# Side chains at the interface of a minibinder and a Pol polyprotein

The target is the retrovirus-related Pol polyprotein from transposon 17.6 of Nephila pilipes, or possibly a single domain of it. Its site is a patch of strands and neighbouring loops, which a 70-residue minibinder meets with its first helix and third strand.

Target sequence: MDETRQVTINGVTGAACADTAATHSIAGETLYHILKKQGTTFSTGSLTVALADGSKIEREVNTTCVKIRLGGRTLPLKLVALPGAKNNNTLLGMDFLESSGILLNVKRKTWFFDDQPKCQFHFV

Starting binder: SERDAVVKQAEAIAEHVLRNVFGPRARLRSLELLSAEREPGTGGWIVRLRARIDDRELPVTTRTRAPSNQ

Every structure and binding outcome here comes from computation, and none from experiment. Each trial makes a swap in the parent sequence, meaning the best binder so far.

## The first helix and the binder's loops

Q: In trial 1, binder Ile13 sits on the first helix against target Val61 and Thr63. Would Ile13Tyr be predicted to bind any differently from the parent sequence?

A: Yes, more weakly, so Ile13 stays. The variant cannot be placed reliably on the target, leaving its contacts unknown. A tyrosine ring is probably too large for a space that suits a compact aliphatic group.

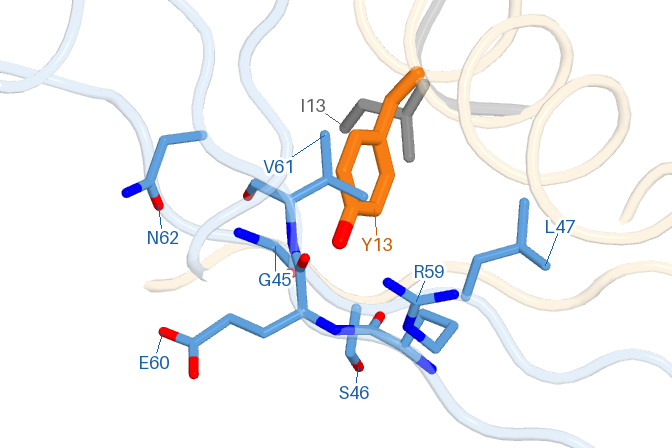
Ile13Tyr laid onto the parent's pose, with the old side chain gray, the new one orange, and target residues including Leu47 and Val61 blue. Dashes in these pictures mark polar contacts in a single prediction; the description keeps to bonds found in a majority of the models.

Q: Binder Arg65, in a loop, shares a backbone hydrogen bond with target Thr44. Is Arg65Lys a predicted gain-of-affinity swap?

A: No, computed affinity is about unchanged, and Arg65 remains. The lysine rests against target Thr44 and forms a salt bridge with target Glu60, which may simply offset the lost backbone bond.

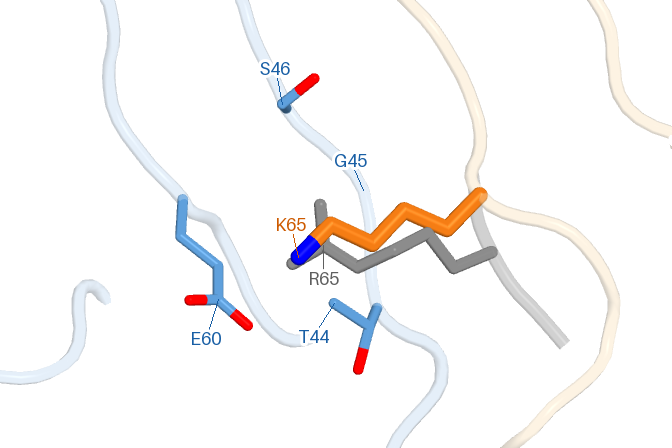
Arg65Lys with target Thr44, Gly45, Ser46 and Glu60.

Q: On the helix, binder Asn20 lies against target Leu82. True or false: Asn20Glu weakens predicted binding.

A: False, modelled binding strengthens, and Glu20 enters the parent sequence. The glutamate only grazes target Leu82, and binder Gln9 loses its hydrogen bond to target Thr63, so the contacts do not explain the gain. A negative charge near target Arg59 may help.

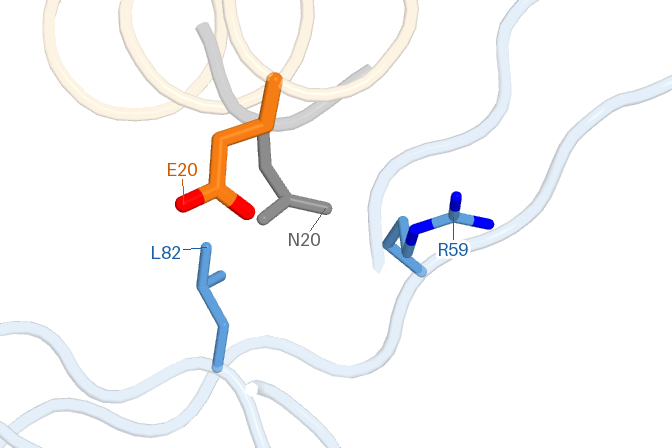
Asn20Glu with target Arg59 and Leu82.

Q: Binder Gly44 is a loop residue with no lasting target contact. Could you check whether the Gly44Tyr version is expected to bind better than the parent sequence?

A: Yes, it is predicted to be a far better binder, and Tyr44 is carried forward. The tyrosine hydrogen-bonds to the backbone of target Thr44, while binder Ile13 gains contact with target Leu47. The bond need not be the cause, since replacing flexible glycine with a bulky residue could itself steady the loop.

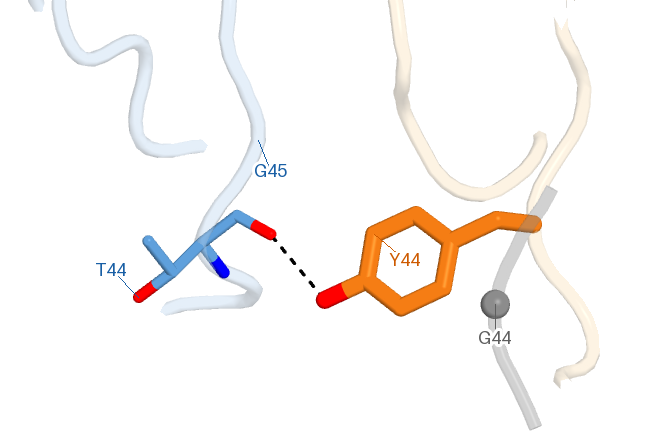
Gly44Tyr with target Thr44 and Gly45.

Q: Binder His16 leans from the helix onto target Ile26 and Leu82. Would His16Ala change how strongly the binder is predicted to hold the target?

A: Yes, it is predicted to bind more strongly, and Ala16 is kept. Alanine retains both contacts and adds target Val80. Binder Ile13 gains target Thr63, and binder Glu15 gains target Ala22 and a hydrogen bond to the target's Thr23 backbone. Binder Val17 and Leu18 lose touch with target Leu82 and Val49 respectively, and binder Tyr44 loses its hydrogen bond. A small nonpolar residue probably lets the helix settle closer to this hydrophobic patch.

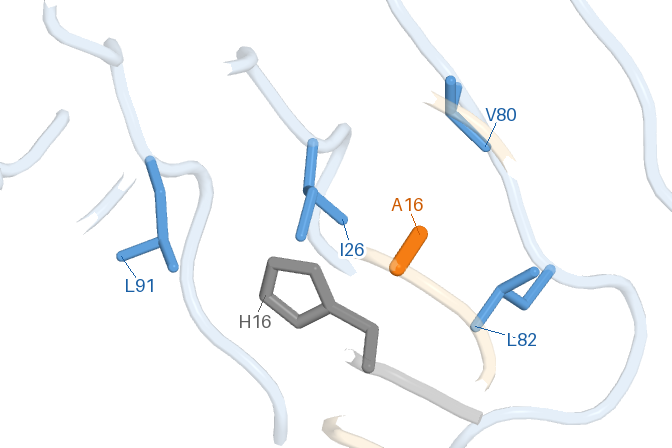
His16Ala with target Ile26, Val80, Leu82 and Leu91.

Q: Further along the helix, binder Val21 touches target Ile57. Does Val21Ile bring a gain in computed affinity?

A: No, predicted affinity is essentially the same, so Val21 stays. Isoleucine meets the same target residue, and its extra carbon appears to add little.

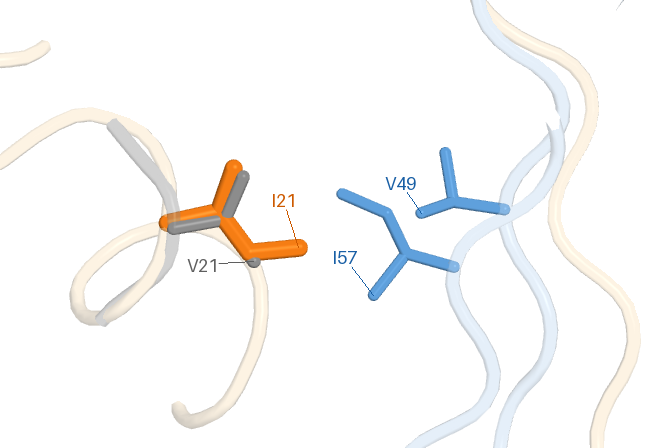
Val21Ile with target Val49 and Ile57.

Q: In the current parent sequence, binder Glu20 forms a salt bridge with target Arg59 and rests on target Leu82. True or false: Glu20Gly makes a weaker binder in the model.

A: True, predicted binding weakens, and Glu20 is retained. Glycine makes no lasting target contact, although binder Leu18 regains target Val49. Losing the charge pair and the packing is a likely cause, and glycine's flexibility may also loosen the helix.

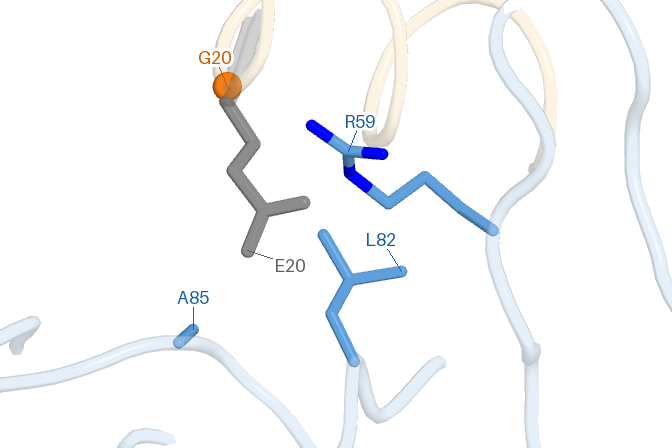
Glu20Gly with target Arg59, Leu82 and Ala85.

Q: Binder Lys8, early in the helix, only brushes target His24. Is the Lys8Glu version a better predicted binder than the parent sequence?

A: No, the two are on par in the model, and Lys8 stays. The glutamate lies near target Asp95, which is also negative. Any repulsion seems mild, perhaps because water screens charges at the rim of the interface.

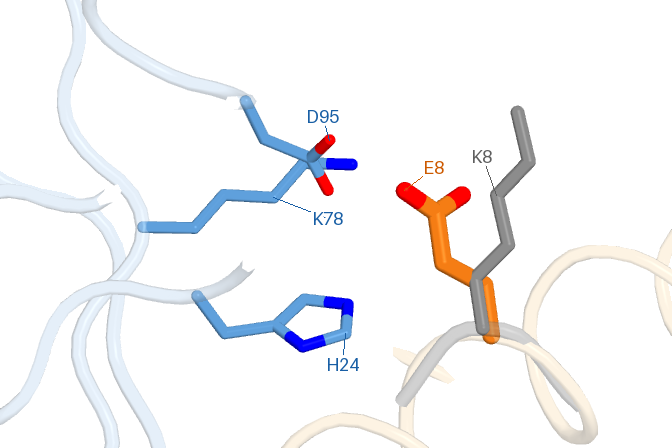
Lys8Glu with target His24, Lys78 and Asp95.

Q: The binder's loop residue Arg65 now makes only glancing contact with target Ser43. Would Arg65Glu leave predicted binding any different?

A: No, essentially no different, so the swap is not kept. The glutamate hydrogen-bonds to the backbone of target Thr44, including through its own backbone, and binder Gln9 bonds to target Thr63. With arginine, lysine and glutamate faring alike, charge seems unimportant here.

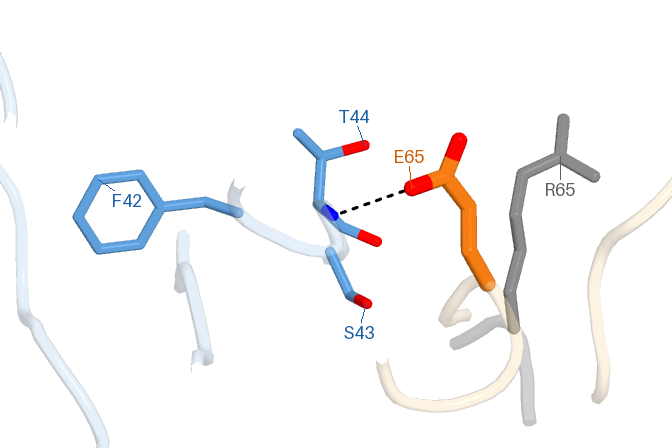
Arg65Glu with target Phe42, Ser43 and Thr44.

Q: Binder Ala12 sits on the helix against target His24. Is Ala12Leu expected to raise affinity?

A: No, it sharply reduces predicted affinity, and Ala12 stays. Leucine touches target His24 and Val80, but binder Ile13 and Ala16 both lose that valine, and binder Glu15 loses its bond to the target's His24 backbone. Binder Leu18 regains target Val49 and binder Tyr44 its bond to target Thr44, without making up the loss. The larger side chain probably props the helix away from the surface.

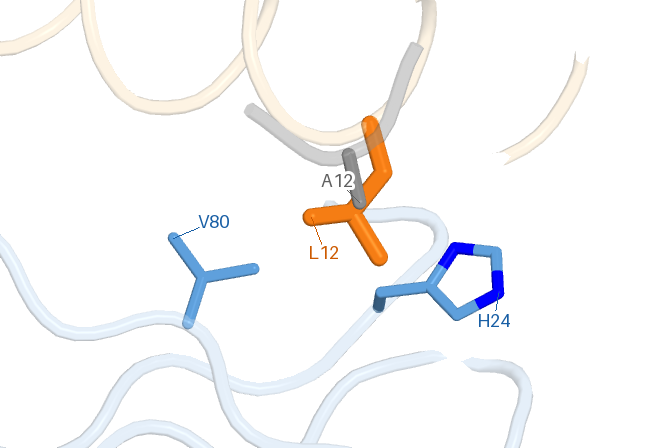
Ala12Leu with target His24 and Val80.

Q: In its loop, binder Tyr44 now scarcely reaches target Thr44. True or false: Tyr44Phe weakens modelled binding.

A: False; predicted binding barely shifts, and Tyr44 remains. Phenylalanine touches target Thr44 just as lightly, while binder Gln9 gains packing and a hydrogen bond with target Thr63. The hydroxyl looks dispensable, suggesting that the gain in trial 4 comes from adding a ring or removing glycine.

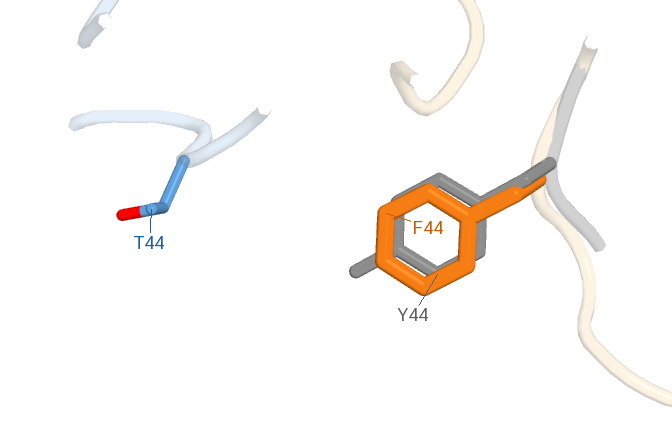
Tyr44Phe with target Thr44.

## The paired strands

Q: Binder Thr62, on the third strand, lies against target Leu47. Does the Thr62Arg version come out as a better predicted binder than the parent sequence?

A: No, it is predicted to be a far poorer binder, so Thr62 stays. No dependable bound arrangement emerges. A long, charged side chain plausibly fits badly beside target Leu47, where the binder's helix and strand both gather.

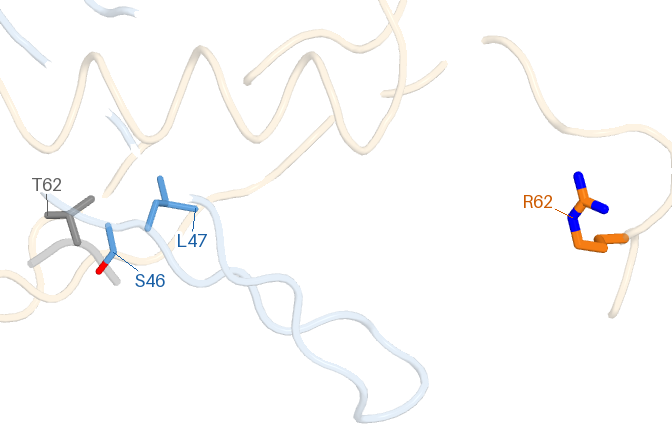
Thr62Arg laid onto the parent's pose, with target Ser46 and Leu47.

Q: On the same strand, binder Pro59 rests on target Ala50 and shares a backbone hydrogen bond with it. Would Pro59Trp be expected to bind any differently?

A: Yes, more weakly, and Pro59 is retained. Tryptophan preserves both interactions, but binder Val60 loses target Val49 and binder Ala16 loses target Leu82, while binder Leu18 picks up target Val49. The swap may shift the strand and disturb the packing around it.

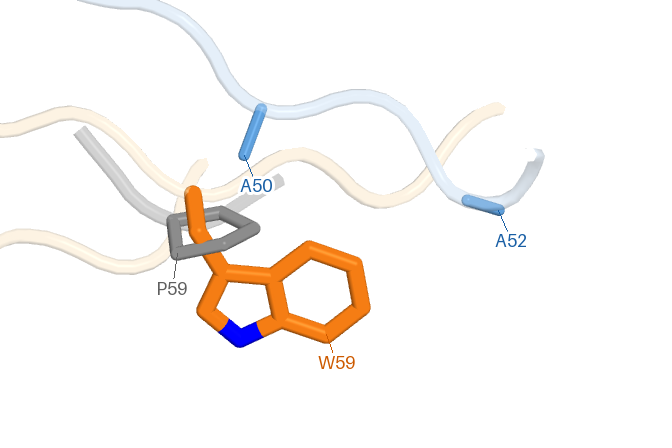
Pro59Trp with target Ala50 and Ala52.

Q: This trial again replaces binder Pro59, with its packing and backbone bond to target Ala50. Is Pro59Ser a gain-of-affinity swap in the model?

A: No, it lowers predicted affinity, so proline stays. Serine keeps the backbone bond but loses the packing, and binder Val60 again parts from target Val49. Since a large and a small replacement share that loss, proline's restricted backbone may be what positions its neighbour.

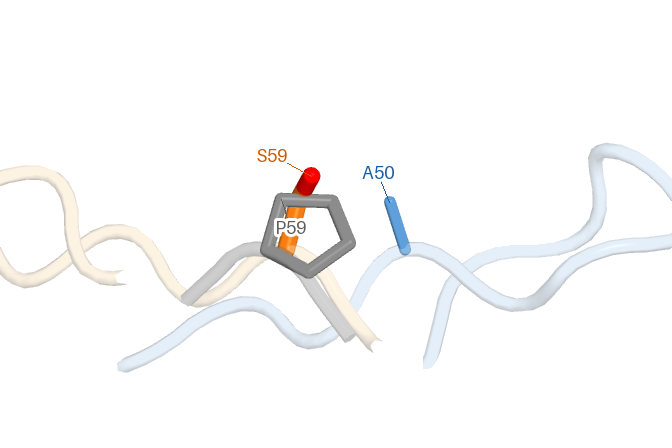
Pro59Ser with target Ala50.

## Helix and strand against the target's sheet

Q: Binder Ile13 now nestles among target Leu47, Val61, Thr63 and Val80. Could you check whether Ile13Val gives a better predicted binder than the parent sequence?

A: It does not; they are computed to be on par, and Ile13 stays. Valine keeps all those contacts except target Thr63, which binder Gln9 now touches. Taken with trial 1, this suggests that the pocket accepts a slightly smaller branched residue more readily than a large ring.

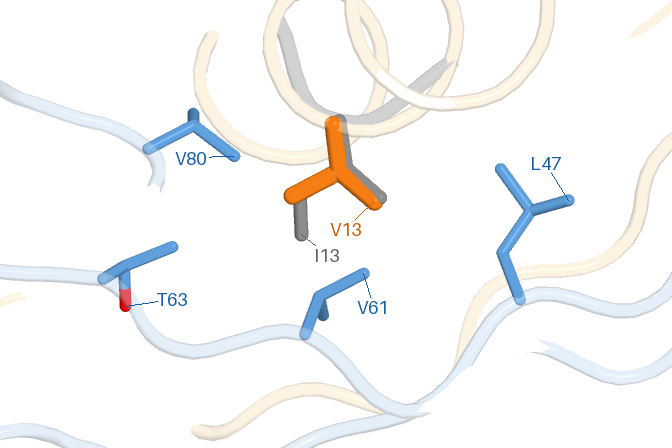
Ile13Val with target Leu47, Val61, Thr63 and Val80.

Q: From the helix, binder Leu18 just skims target Val49. True or false: Leu18Phe makes predicted binding weaker.

A: False; modelled binding hardly moves, and Leu18 remains. Phenylalanine sits more fully against target Val49, and binder Gln9 gains packing and a hydrogen bond with target Thr63. There seems to be room for a ring, though the added contacts bring no clear benefit.

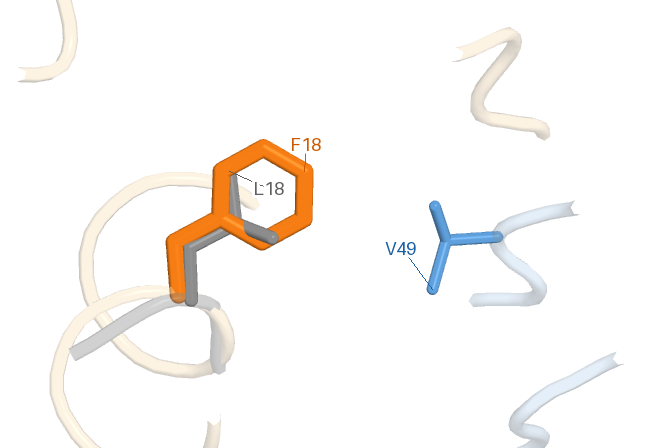
Leu18Phe with target Val49.

Q: Binder Arg63, on the third strand, pairs its backbone with that of target Ser46. Would Arg63Tyr alter predicted binding relative to the parent sequence?

A: Yes, it is predicted to bind far more weakly, and Arg63 stays. The variant has no trustworthy placement on the target. The old contact does not explain this, since tyrosine could make the same backbone bond. The ring may disturb the strand pairing, or the arginine may support the binder's own structure.

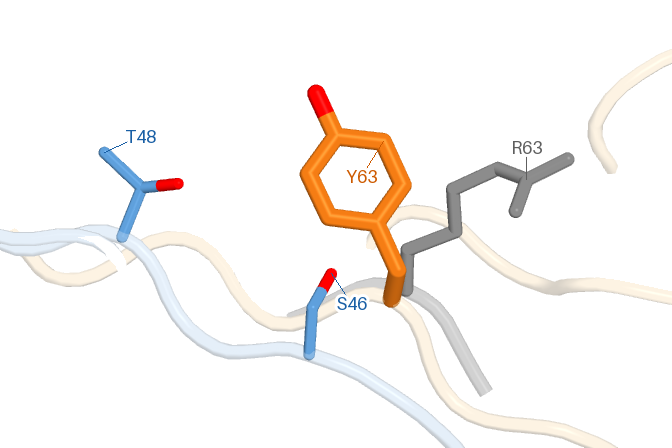
Arg63Tyr laid onto the parent's pose, with target Ser46 and Thr48.

## The whole interface

The best design overall carries Asn20Glu, Gly44Tyr and His16Ala, and is predicted to bind far better than the starting binder, with a confidently modelled interface.

Final binder: SERDAVVKQAEAIAEAVLREVFGPRARLRSLELLSAEREPGTGYWIVRLRARIDDRELPVTTRTRAPSNQ

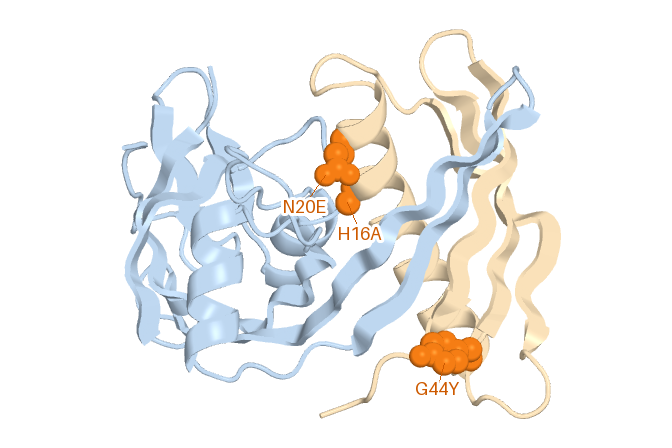
The final complex, with the target pale blue, the binder pale orange, and the side chains changed by His16Ala, Asn20Glu and Gly44Tyr as orange spheres.

On the binder's helix, the predictions favor small side chains at positions 12 and 16, facing target His24, Ile26, Val80 and Leu82, and isoleucine or valine at 13, facing target Leu47 and Val61. They favor glutamate at binder position 20, within reach of target Arg59. Binder Val17 and Val21 extend the packing to target Leu47 and Ile57. Binder Glu15 hydrogen-bonds to target Thr23 and His24, and binder Arg19 pairs with target Asp19, though no trial tests positions 15, 17 or 19.

On the binder's third strand, the predictions favor keeping Pro59, Thr62 and Arg63. The backbone at binder positions 59, 61 and 63 pairs with target Ala50, Thr48 and Ser46, while binder Leu58, Val60 and Thr62 cover target Leu51, Val49 and Leu47. Tyrosine or phenylalanine suits binder loop position 44, and either charge is tolerated at 8 and 65.

The binder residues to avoid, by these predictions, are bulky ones where the helix lies closest to the target (leucine at 12, tyrosine at 13, histidine at 16), glycine at 20 or 44, tryptophan or serine at 59, arginine at 62 and tyrosine at 63.